Q: The target is steroid Delta-isomerase from Pseudomonas putida: MNLPTAQEVQGLMARYIELVDVGDIEAIVQMYADDATVEDPFGQPPIHGREQIAAFYRQGLGGGKVRACLTGPVRASHNGCGAMPFRVEMVWNGQPCALDVIDVMRFDEHGRIQTMQAYWSEVNLSVREPQ

The starting binder is an antibody Fv: VH: QVQLQESGPGLVKPSQTLSLTCSFSGFSLSTDVVGVGWIRQPSGKGLEWLAHIWSDDVKYYNPSLKSRLTISKDTSKNQVSLKITSVTAADTAVYFCAHIGGGPNAFDYWGQGTLVTVSS VL: DIQMTQSTSSLSASVGDRVTITCRASQSSSYSLNWYQQKPGKAVKLLIYYAKILQSGVPSRFSGSGSGTDYTLTISSLQQEDFATYFCQQYYNGPATFGQGTKLEIK

Folding the sequences together gives this model.
Amino acid sequence: MNLPTAQEVQGLMARYIELVDVGDIEAIVQMYADDATVEDPFGQPPIHGREQIAAFYRQGLGGGKVRACLTGPVRASHNGCGAMPFRVEMVWNGQPCALDVIDVMRFDEHGRIQTMQAYWSEVNLSVREPQ
Amino acid sequence: QVQLQESGPGLVKPSQTLSLTCSFSGFSLSTDVVGVGWIRQPSGKGLEWLAHIWSDDVKYYNPSLKSRLTISKDTSKNQVSLKITSVTAADTAVYFCAHIGGGPNAFDYWGQGTLVTVSS
Amino acid sequence: DIQMTQSTSSLSASVGDRVTITCRASQSSSYSLNWYQQKPGKAVKLLIYYAKILQSGVPSRFSGSGSGTDYTLTISSLQQEDFATYFCQQYYNGPATFGQGTKLEIK
Repeated sequence: MNLPTAQEVQGLMARYIELVDVGDIEAIVQMYADDATVEDPFGQPPIHGREQIAAFYRQGLGGGKVRACLTGPVRASHNGCGAMPFRVEMVWNGQPCALDVIDVMRFDEHGRIQTMQAYWSEVNLSVREPQ
Repeated sequence: QVQLQESGPGLVKPSQTLSLTCSFSGFSLSTDVVGVGWIRQPSGKGLEWLAHIWSDDVKYYNPSLKSRLTISKDTSKNQVSLKITSVTAADTAVYFCAHIGGGPNAFDYWGQGTLVTVSS
Repeated sequence: DIQMTQSTSSLSASVGDRVTITCRASQSSSYSLNWYQQKPGKAVKLLIYYAKILQSGVPSRFSGSGSGTDYTLTISSLQQEDFATYFCQQYYNGPATFGQGTKLEIK
């Protein structure tokens, strides 16, 4: 795949959210370039390369059930970049929580994620009421 | 119930290697996505993080001490070990181990601590 | 390295007081700021994670707030069992850093 078109960026970013929703860590990692960087949350030191990225997702997603969904359309550019709003619901230390995030991604000429920046902080984190 | 208990030598001579073991129950490093970390506290002073290890064998070390630290796990024994080489009086402290849950990455359950004294 | 500073090492208060303990990060570090309570002879307890989320089993008189570089732990009505040392702690994709601690003593 060459540098993805705006429509292809939309499809790739929506698929990423689907993979987060089901917790398919191997498939998530395969979306990344070998030398990709992740800043999650943005403002923290970046992690680099698929090995560190895999560890990050295992440690973040493997502690409990995680559900993820888009909360608005993926915004995509013609230069292989996109931004998307989504919501993650999870259980942390036995407490159900929700997080509102914007991911910004740049793809490489092979259609893999080269950089990912997740915009969120404690102001986007809420504790859900128990069912 | 998550429980952790530290064990160590009590007394270590300068220049020797300090070996610590954290024995735990209520979670598994082979089946759960969790971590175990080591934190120390010199008498009358604050807490200093040393290292931690995740169930997938990913390890993190305090950068100021990294050359002296080795963390490892024995999943069959439910144990995590820490070694500190070339100890000095500055390594005299209470040593704690603590559980780390995936997600928030907070030290949510701690052992009672074990005192290690470095003295000739 | 991000450093965590608790500028007050000791604080005196009476039962029933509203108490605020502060923590400052050397850089913006708001995402994984945790608060712990330490009492002599007892295991350290996690009180608050991600700056504001109360750990299960922690009394509701405890709360956390702040963002960016400045964070606070508040005890709305101090109880006898709350006299302890309190630590803030930041997590950075692996490395963790504690503040120096604030000892809360009976006035």

How does it sit on the target?

A: Every structure and binding outcome here is predicted rather than measured. Numbering is sequential along each chain; binder residues carry VH or VL, and unmarked residues are the target's.

VH lies along the helical stretch from Ala55 to Gly62. VL CDR-L2 covers a hydrophobic patch around Trp92, Trp120 and Leu125, while CDR-L1 and CDR-L3 meet the loop from Pro41 to Ile47. This design is the first parent, and a candidate replaces the parent only by outperforming it.

Q: Take VH p.Val33Ser + p.Trp54Gln. The valine rests on Gly62, the tryptophan on Gln59. True or false: candidate and parent bind about equally?

A: True, as predicted, so the parent stays. VH Ser33 hydrogen-bonds to the Gly62 backbone, while VH Gln54 makes no lasting contact. VH Gly103 loses its backbone bond to Gln59, but CDR-H3 forms others to Gly63 and Gln59, so gains may offset losses.

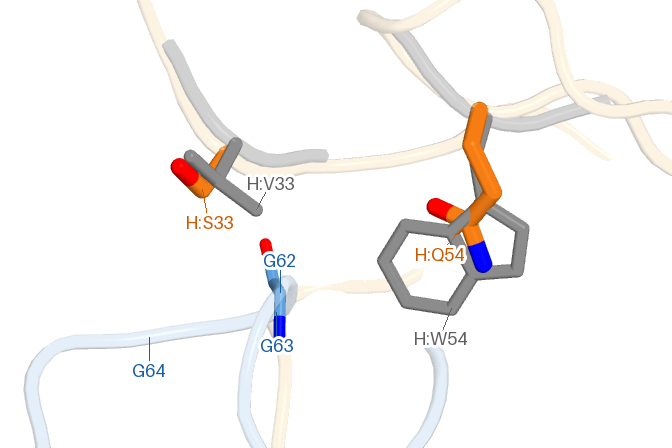
VH p.Val33Ser + p.Trp54Gln near Gly62, Gly63 and Gly64, parent overlaid on the new pose, with old side chains gray, new ones orange and target residues blue. The close-ups each come from a single predicted structure, whose polar contacts are dashed; the discussion ignores those that don't recur across predictions.

Q: VH Val58, in CDR-H2, touches Ala55. Does VH p.Val58Ile hold the target more tightly?

A: Seemingly not; its predicted grip loosens. No reliable pose emerges, though the extra carbon may crowd the helix.

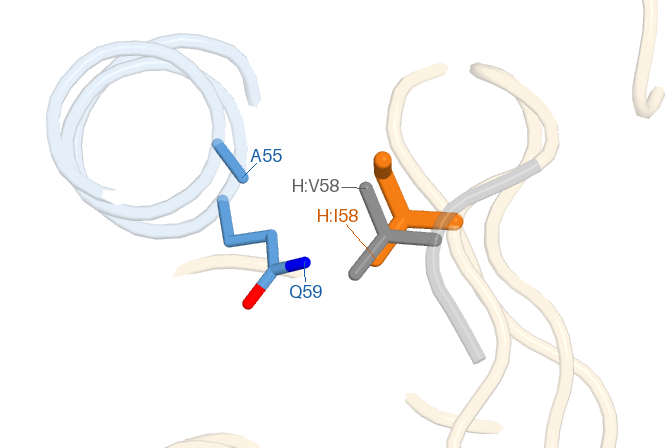
VH p.Val58Ile beside Ala55 and Gln59.

Q: Framework VL Tyr49 lies against Trp92 and Asn93 and hydrogen-bonds to the Trp92 backbone. The VL Leu54 backbone bonds to Gln95. Does VL p.Tyr49Val + p.Leu54Glu improve or worsen binding?

A: It worsens predicted binding and leaves the placement uncertain. Valine lacks tyrosine's reach and hydroxyl, but the new negative charge could also be responsible.

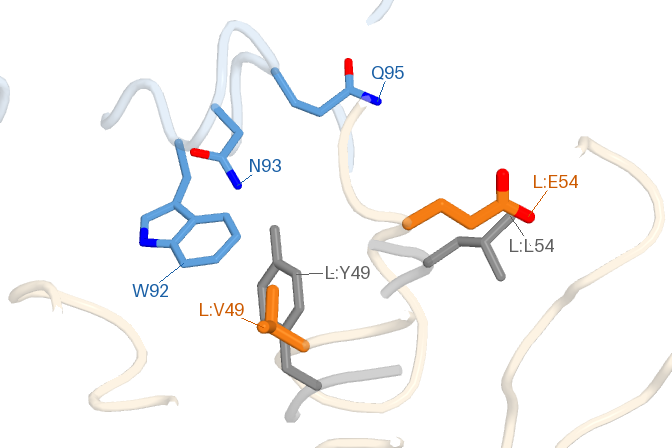
VL p.Tyr49Val + p.Leu54Glu with Trp92, Asn93 and Gln95.

Q: VL Ala51, in CDR-L2, only grazes Glu122. Would VL p.Ala51Arg mature affinity?

A: No, it probably erodes modelled affinity. Opposite charges might attract, but no dependable pose supports a salt bridge, and arginine may be too large here.

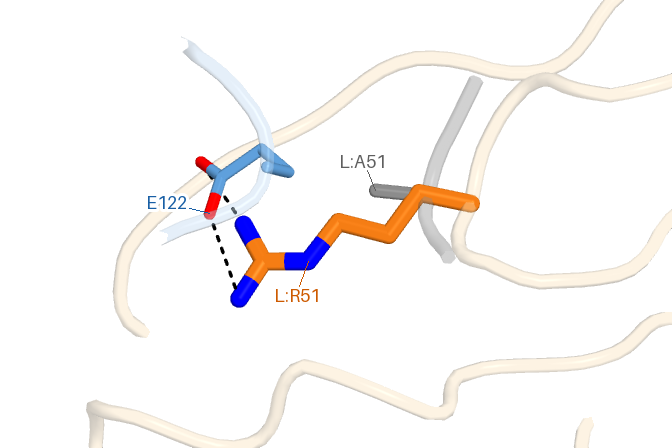
VL p.Ala51Arg beside Glu122.

Q: VH Gly103, in CDR-H3, bonds backbone to backbone with Gln59, and VL Leu54 has its backbone bond to Gln95. Briefly, what is the expected effect of VH p.Gly103Gln + VL p.Leu54Thr?

A: It is expected to diminish binding. The new contacts are unresolved. Glycine may let the loop approach the helix closely, but neither edit is tested alone.

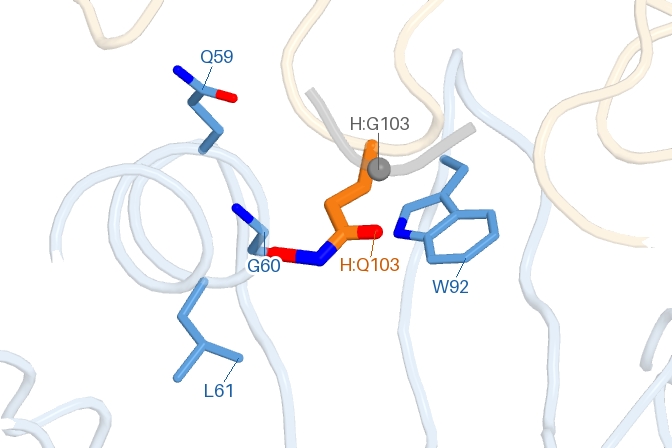
VH p.Gly103Gln with Gln59, Gly60, Leu61 and Trp92.

Q: VL Tyr31, in CDR-L1, touches Pro41, Gln44, Trp120 and Ser121. VL Tyr50, in CDR-L2, covers Trp92, Trp120 and Leu125. Does VL p.Tyr31Gly + p.Tyr50Phe bind more tightly than the parent?

A: Yes, it is predicted to, and both edits carry forward. The VL Gly31 backbone hydrogen-bonds to Glu122, VL Phe50 keeps the hydrophobic patch and adds Glu122, and VL Ser30 reaches Pro41. Removing a bulky ring may let CDR-L1 settle closer, though this pair cannot apportion credit.

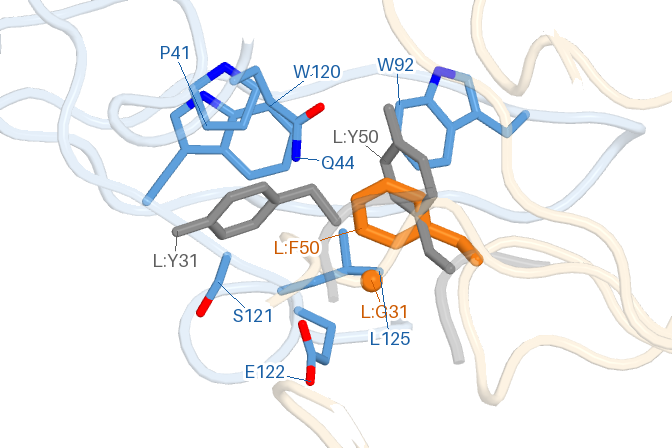
VL p.Tyr31Gly + p.Tyr50Phe among Pro41, Gln44, Trp92, Trp120, Glu122 and Leu125.

Q: VL Ile53, in CDR-L2, now touches Trp92, Leu125 and Val127. True or false: VL p.Ile53Leu binds about as well as the parent?

A: False; it is predicted to bind better and becomes the parent. Leucine keeps Trp92 and Leu125 but releases Val127, and VL Phe50 leaves Glu122. No added contact explains the gain; branching farther from the backbone may simply fit better.

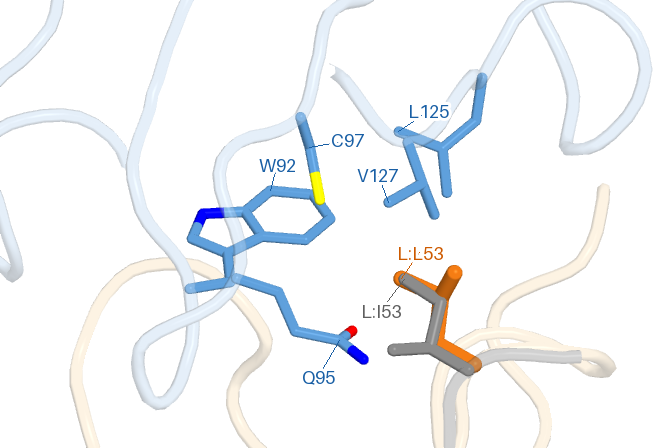
VL p.Ile53Leu with Trp92, Gln95, Cys97, Leu125 and Val127.

Q: In CDR-H1, VH Val33 rests on Gly62 and VH Gly35 has no regular target contact. Does VH p.Val33Ser + p.Gly35Ala hold on more tightly?

A: Seemingly not; the modelled grip loosens. The serine bonds to the Arg58 and Gln59 backbones, but VH Val58 leaves Ala55, and VH Tyr60 and VH Gly103 lose hydrogen bonds to Gln59. The pair may seat VH less well on the helix.

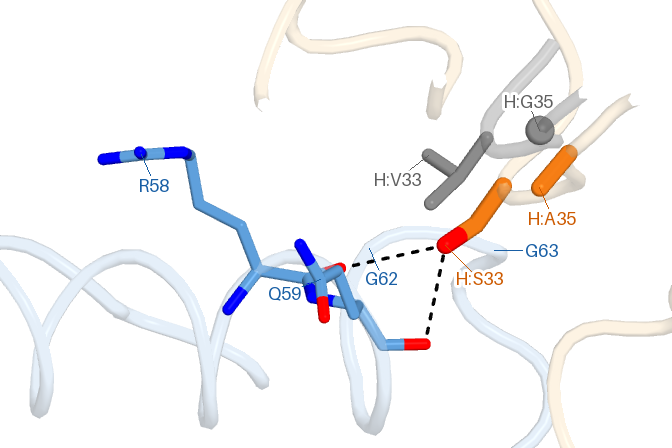
VH p.Val33Ser + p.Gly35Ala with Arg58, Gln59, Gly62 and Gly63.

Q: VH Gly102, in CDR-H3, just brushes Gln59. Does VH p.Gly102His help or hurt binding?

A: It is predicted to hurt. Histidine bonds to the backbones of Gln59, Gly60 and Gly63, yet the same VH Val58, VH Tyr60 and VH Gly103 contacts disappear. The new bonds apparently fail to repay what the larger residue displaces.

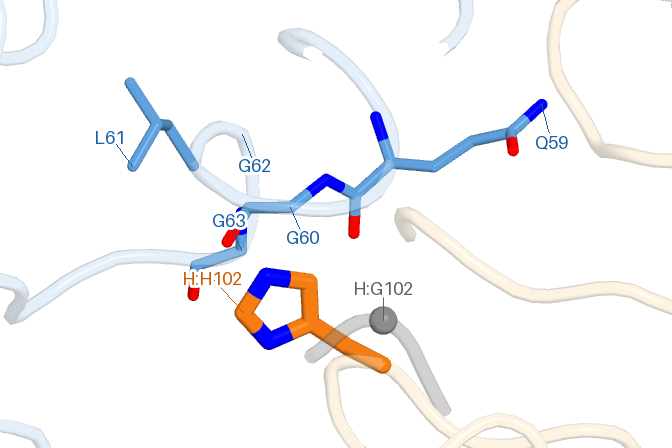
VH p.Gly102His along the stretch from Gln59 to Gly63.

Q: VH Ala106, in CDR-H3, makes no lasting target contact, while VH Val33 still meets Gly62. Would VH p.Val33Ser + p.Ala106Thr count as affinity-maturing?

A: No, it sharply erodes predicted affinity. Without a trustworthy pose, contacts cannot explain the drop or assign it to either edit.

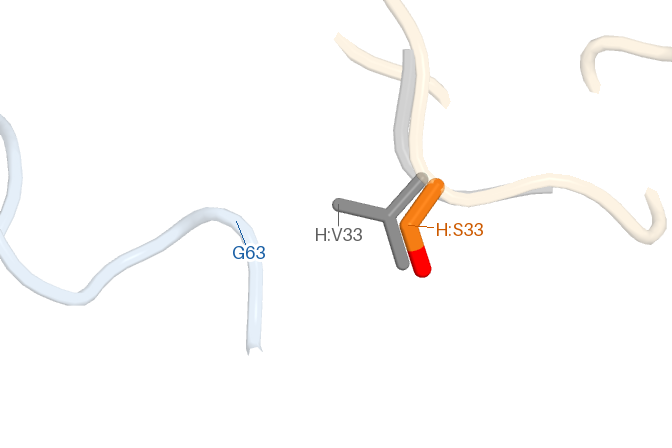
VH p.Val33Ser near Gly63, with the parent overlaid on the new pose.

Q: VL Tyr49 holds Trp92 and Asn93, and VL Lys52, in CDR-L2, bonds to the Glu122 and Leu125 backbones. What effect is expected from VL p.Tyr49Asn + p.Lys52Arg?

A: Binding is expected to fall greatly, with no clear placement. Asparagine cannot replace an aromatic face, and arginine keeps the charge but changes the bonding geometry. Either could matter.

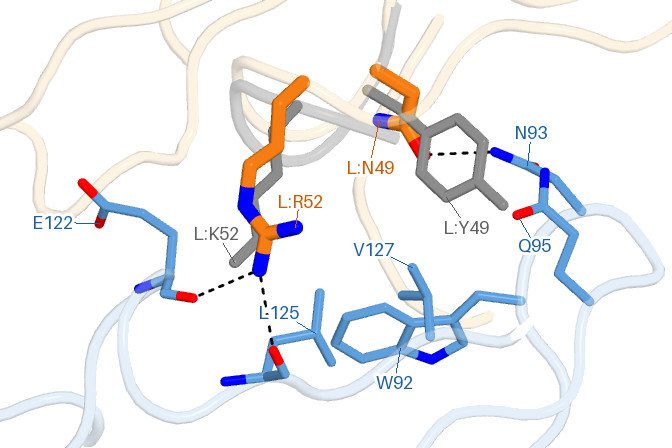
VL p.Tyr49Asn + p.Lys52Arg with Trp92, Asn93, Glu122 and Leu125.

Q: Neither VH Ala106 nor VL Pro95, in CDR-L3, steadily touches the target. Does VH p.Ala106Thr + VL p.Pro95Val bind more tightly than the parent?

A: Yes, computed binding is tighter, and both edits join the parent. Neither new residue engages the target, but VL Gln55 settles against Asn93 and VL Ser67 against Glu122, while VL Ser30 leaves Ser121. The effect may be indirect, through loop shape or VH–VL pairing. The same threonine fares far worse alongside VH p.Val33Ser, so its company appears to matter.

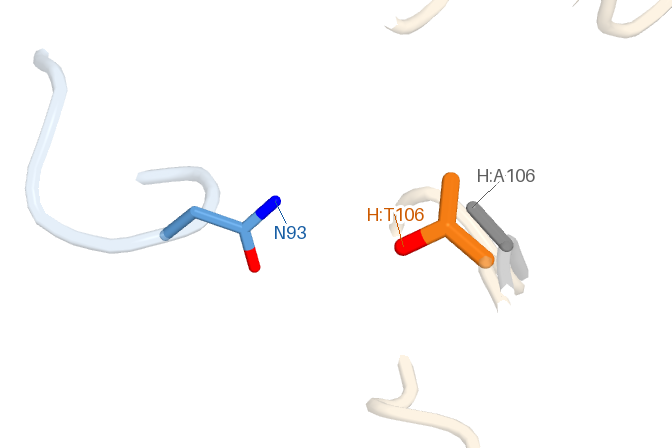
VH p.Ala106Thr near Asn93.

Q: VH Asn105, in CDR-H3, lightly touches Gln59. True or false: VH p.Asn105Trp and the parent bind about equally?

A: False; predicted binding is far worse. Tryptophan lands on Gln44 and Pro45, and the pose shifts. VH Trp54 leaves Gln59 and VH Asp56 loses its salt bridge to Arg58, suggesting the large ring forces a poorer seating.

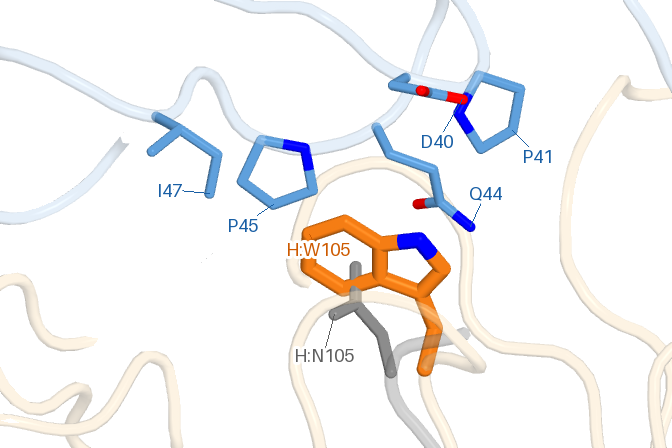
VH p.Asn105Trp with Asp40, Pro41, Gln44, Pro45 and Ile47, parent overlaid on the new pose.

Q: Next door, VH Pro104 leans on Trp92. Does VH p.Pro104Tyr grip more tightly?

A: Seemingly not; the predicted grip loosens greatly, and the pose is uncertain. Proline probably supplies both a compact surface for Trp92 and a backbone constraint that tyrosine lacks.

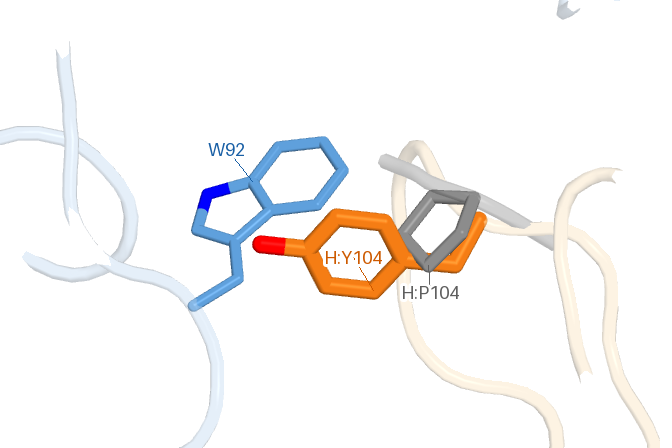
VH p.Pro104Tyr beside Trp92, with the parent overlaid on the new pose.

Q: VL Phe50 covers Trp92, Trp120 and Leu125, and VL Gln55 touches and hydrogen-bonds to Asn93. Does VL p.Phe50Met + p.Gln55Phe improve or worsen binding?

A: It worsens modelled binding. Methionine reaches the same patch, and VL Phe55 touches Asn93 but cannot hydrogen-bond to it, although VL Tyr49 now does. Losing the flat ring against the tryptophans, or the glutamine's amide, may be the cost.

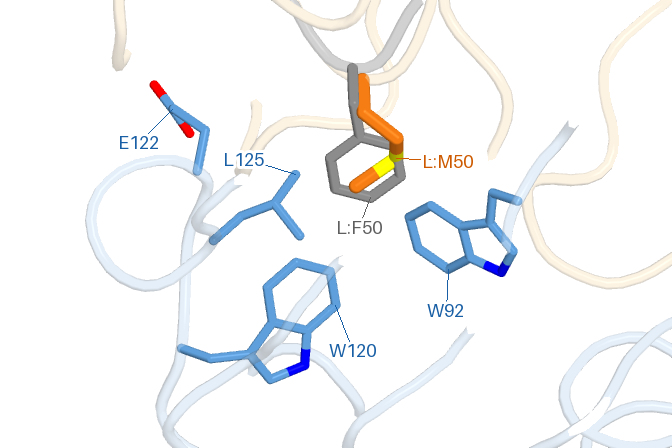
VL p.Phe50Met with Trp92, Trp120, Glu122 and Leu125.

Q: VL Ser29, in CDR-L1, skims Gln44. Would VL p.Ser29Tyr mature affinity?

A: No, predicted affinity stays flat, and the parent stands. Tyrosine spreads over Gly43, Gln44 and Pro45, and its backbone bonds to Gln44, but VL Ser28 loses its own bond there. It looks like an even exchange.

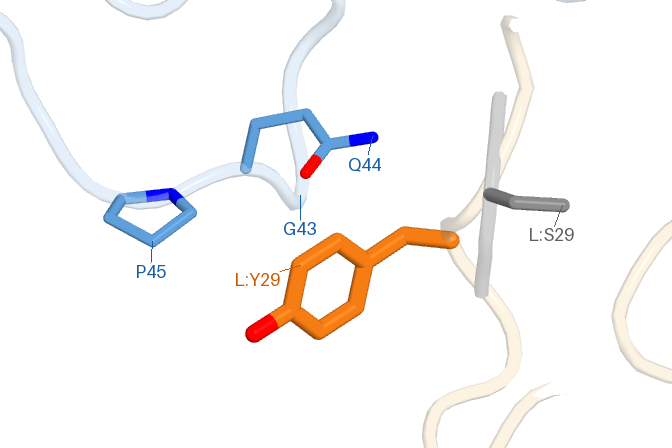
VL p.Ser29Tyr with Gly43, Gln44 and Pro45, parent overlaid on the new pose.

Q: VL p.Phe50Tyr restores the hydroxyl on the ring covering Trp92, Trp120 and Leu125. Does it bind more tightly than the parent?

A: No, computed binding is essentially unchanged, so phenylalanine stays. Tyrosine covers the same residues. Either ring seems adequate, which points to VL p.Tyr31Gly as the likelier source of the earlier paired gain.

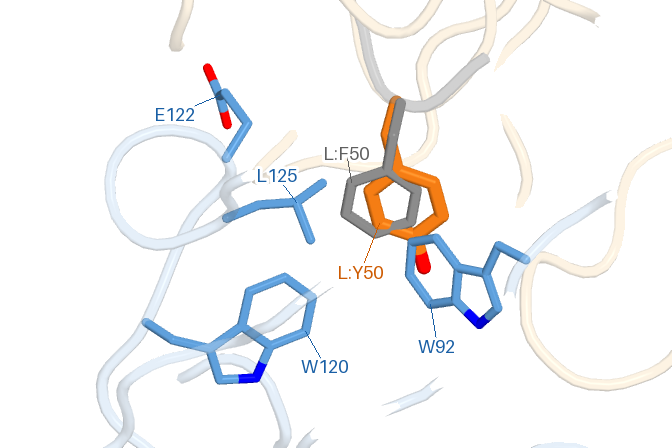
VL p.Phe50Tyr with Trp92, Trp120, Glu122 and Leu125.

Q: VH Asp108, in CDR-H3, hardly reaches Asn93. VL Tyr92, in CDR-L3, lies on Gln44 and Pro45 and bonds to the Pro45 backbone. What is the expected effect of VH p.Asp108Met + VL p.Tyr92Leu?

A: No real effect is expected, and the parent stays. Methionine contacts Asn93, and VH Thr106 gains a hydrogen bond there. Leucine keeps the loop packing without the bond, and VL Leu53 leaves Trp92. These changes may cancel.

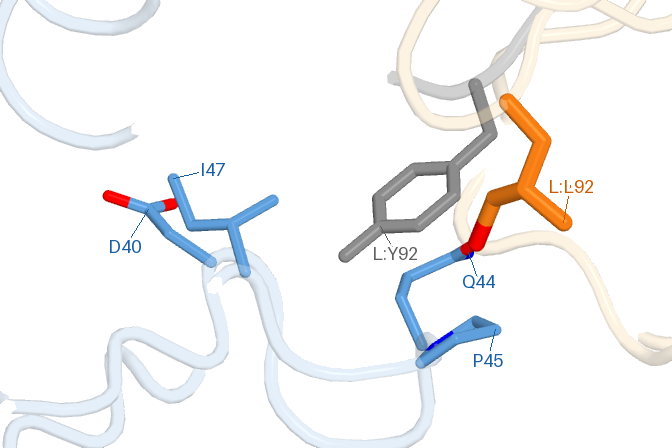
VL p.Tyr92Leu with Asp40, Gln44, Pro45 and Ile47.

Q: Which design is best overall?

A: The one carrying VH p.Ala106Thr and VL p.Tyr31Gly + p.Tyr50Phe + p.Ile53Leu + p.Pro95Val. It is predicted to bind far better than the start, with a confidently modelled interface.

Its sequence is: VH: QVQLQESGPGLVKPSQTLSLTCSFSGFSLSTDVVGVGWIRQPSGKGLEWLAHIWSDDVKYYNPSLKSRLTISKDTSKNQVSLKITSVTAADTAVYFCAHIGGGPNTFDYWGQGTLVTVSS VL: DIQMTQSTSSLSASVGDRVTITCRASQSSSGSLNWYQQKPGKAVKLLIYFAKLLQSGVPSRFSGSGSGTDYTLTISSLQQEDFATYFCQQYYNGVATFGQGTKLEIK

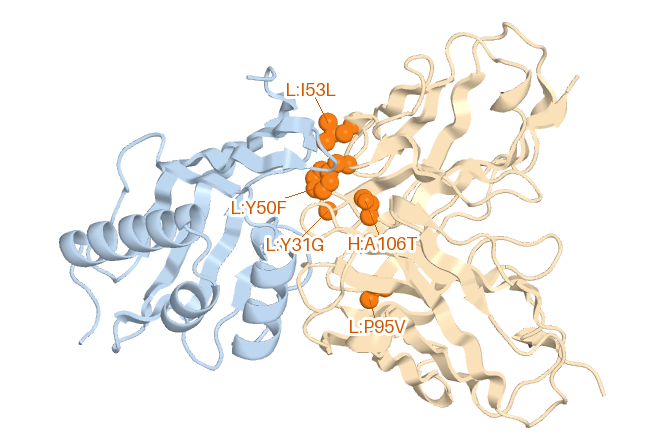
The final complex, target pale blue and binder pale orange, with side chains that differ from the start as orange spheres.

Q: What does this target want from a binder?

A: The predictions favor well-fitted hydrophobic cover over Trp92, Trp120 and Leu125: phenylalanine or tyrosine at VL 50, leucine at VL 53, and the retained VL Tyr49 and VH Pro104. Around that patch they favor polar partners, with VL Lys52 bonding to the Glu122 and Leu125 backbones and VL Gln55 to Asn93, plus a small residue, glycine, at VL 31.

On the helix, they favor keeping VH Val58 against Ala55, acidic VH Asp56 opposite Arg58, and VH Tyr60 and VH Gly103 bonded to Gln59. Away from direct contact, VH Thr106 and VL Val95 are supported only as a pair. The edge at Gln44 and Pro45 tolerates the edits tried at VL 29 and VL 92 without rewarding them.

They disfavor extra bulk at VH 58 and across VH 102 to 105, probably arginine at VL 51, and both pairs that remove VL Tyr49. New contacts alone are a poor guide, since they often displace existing ones.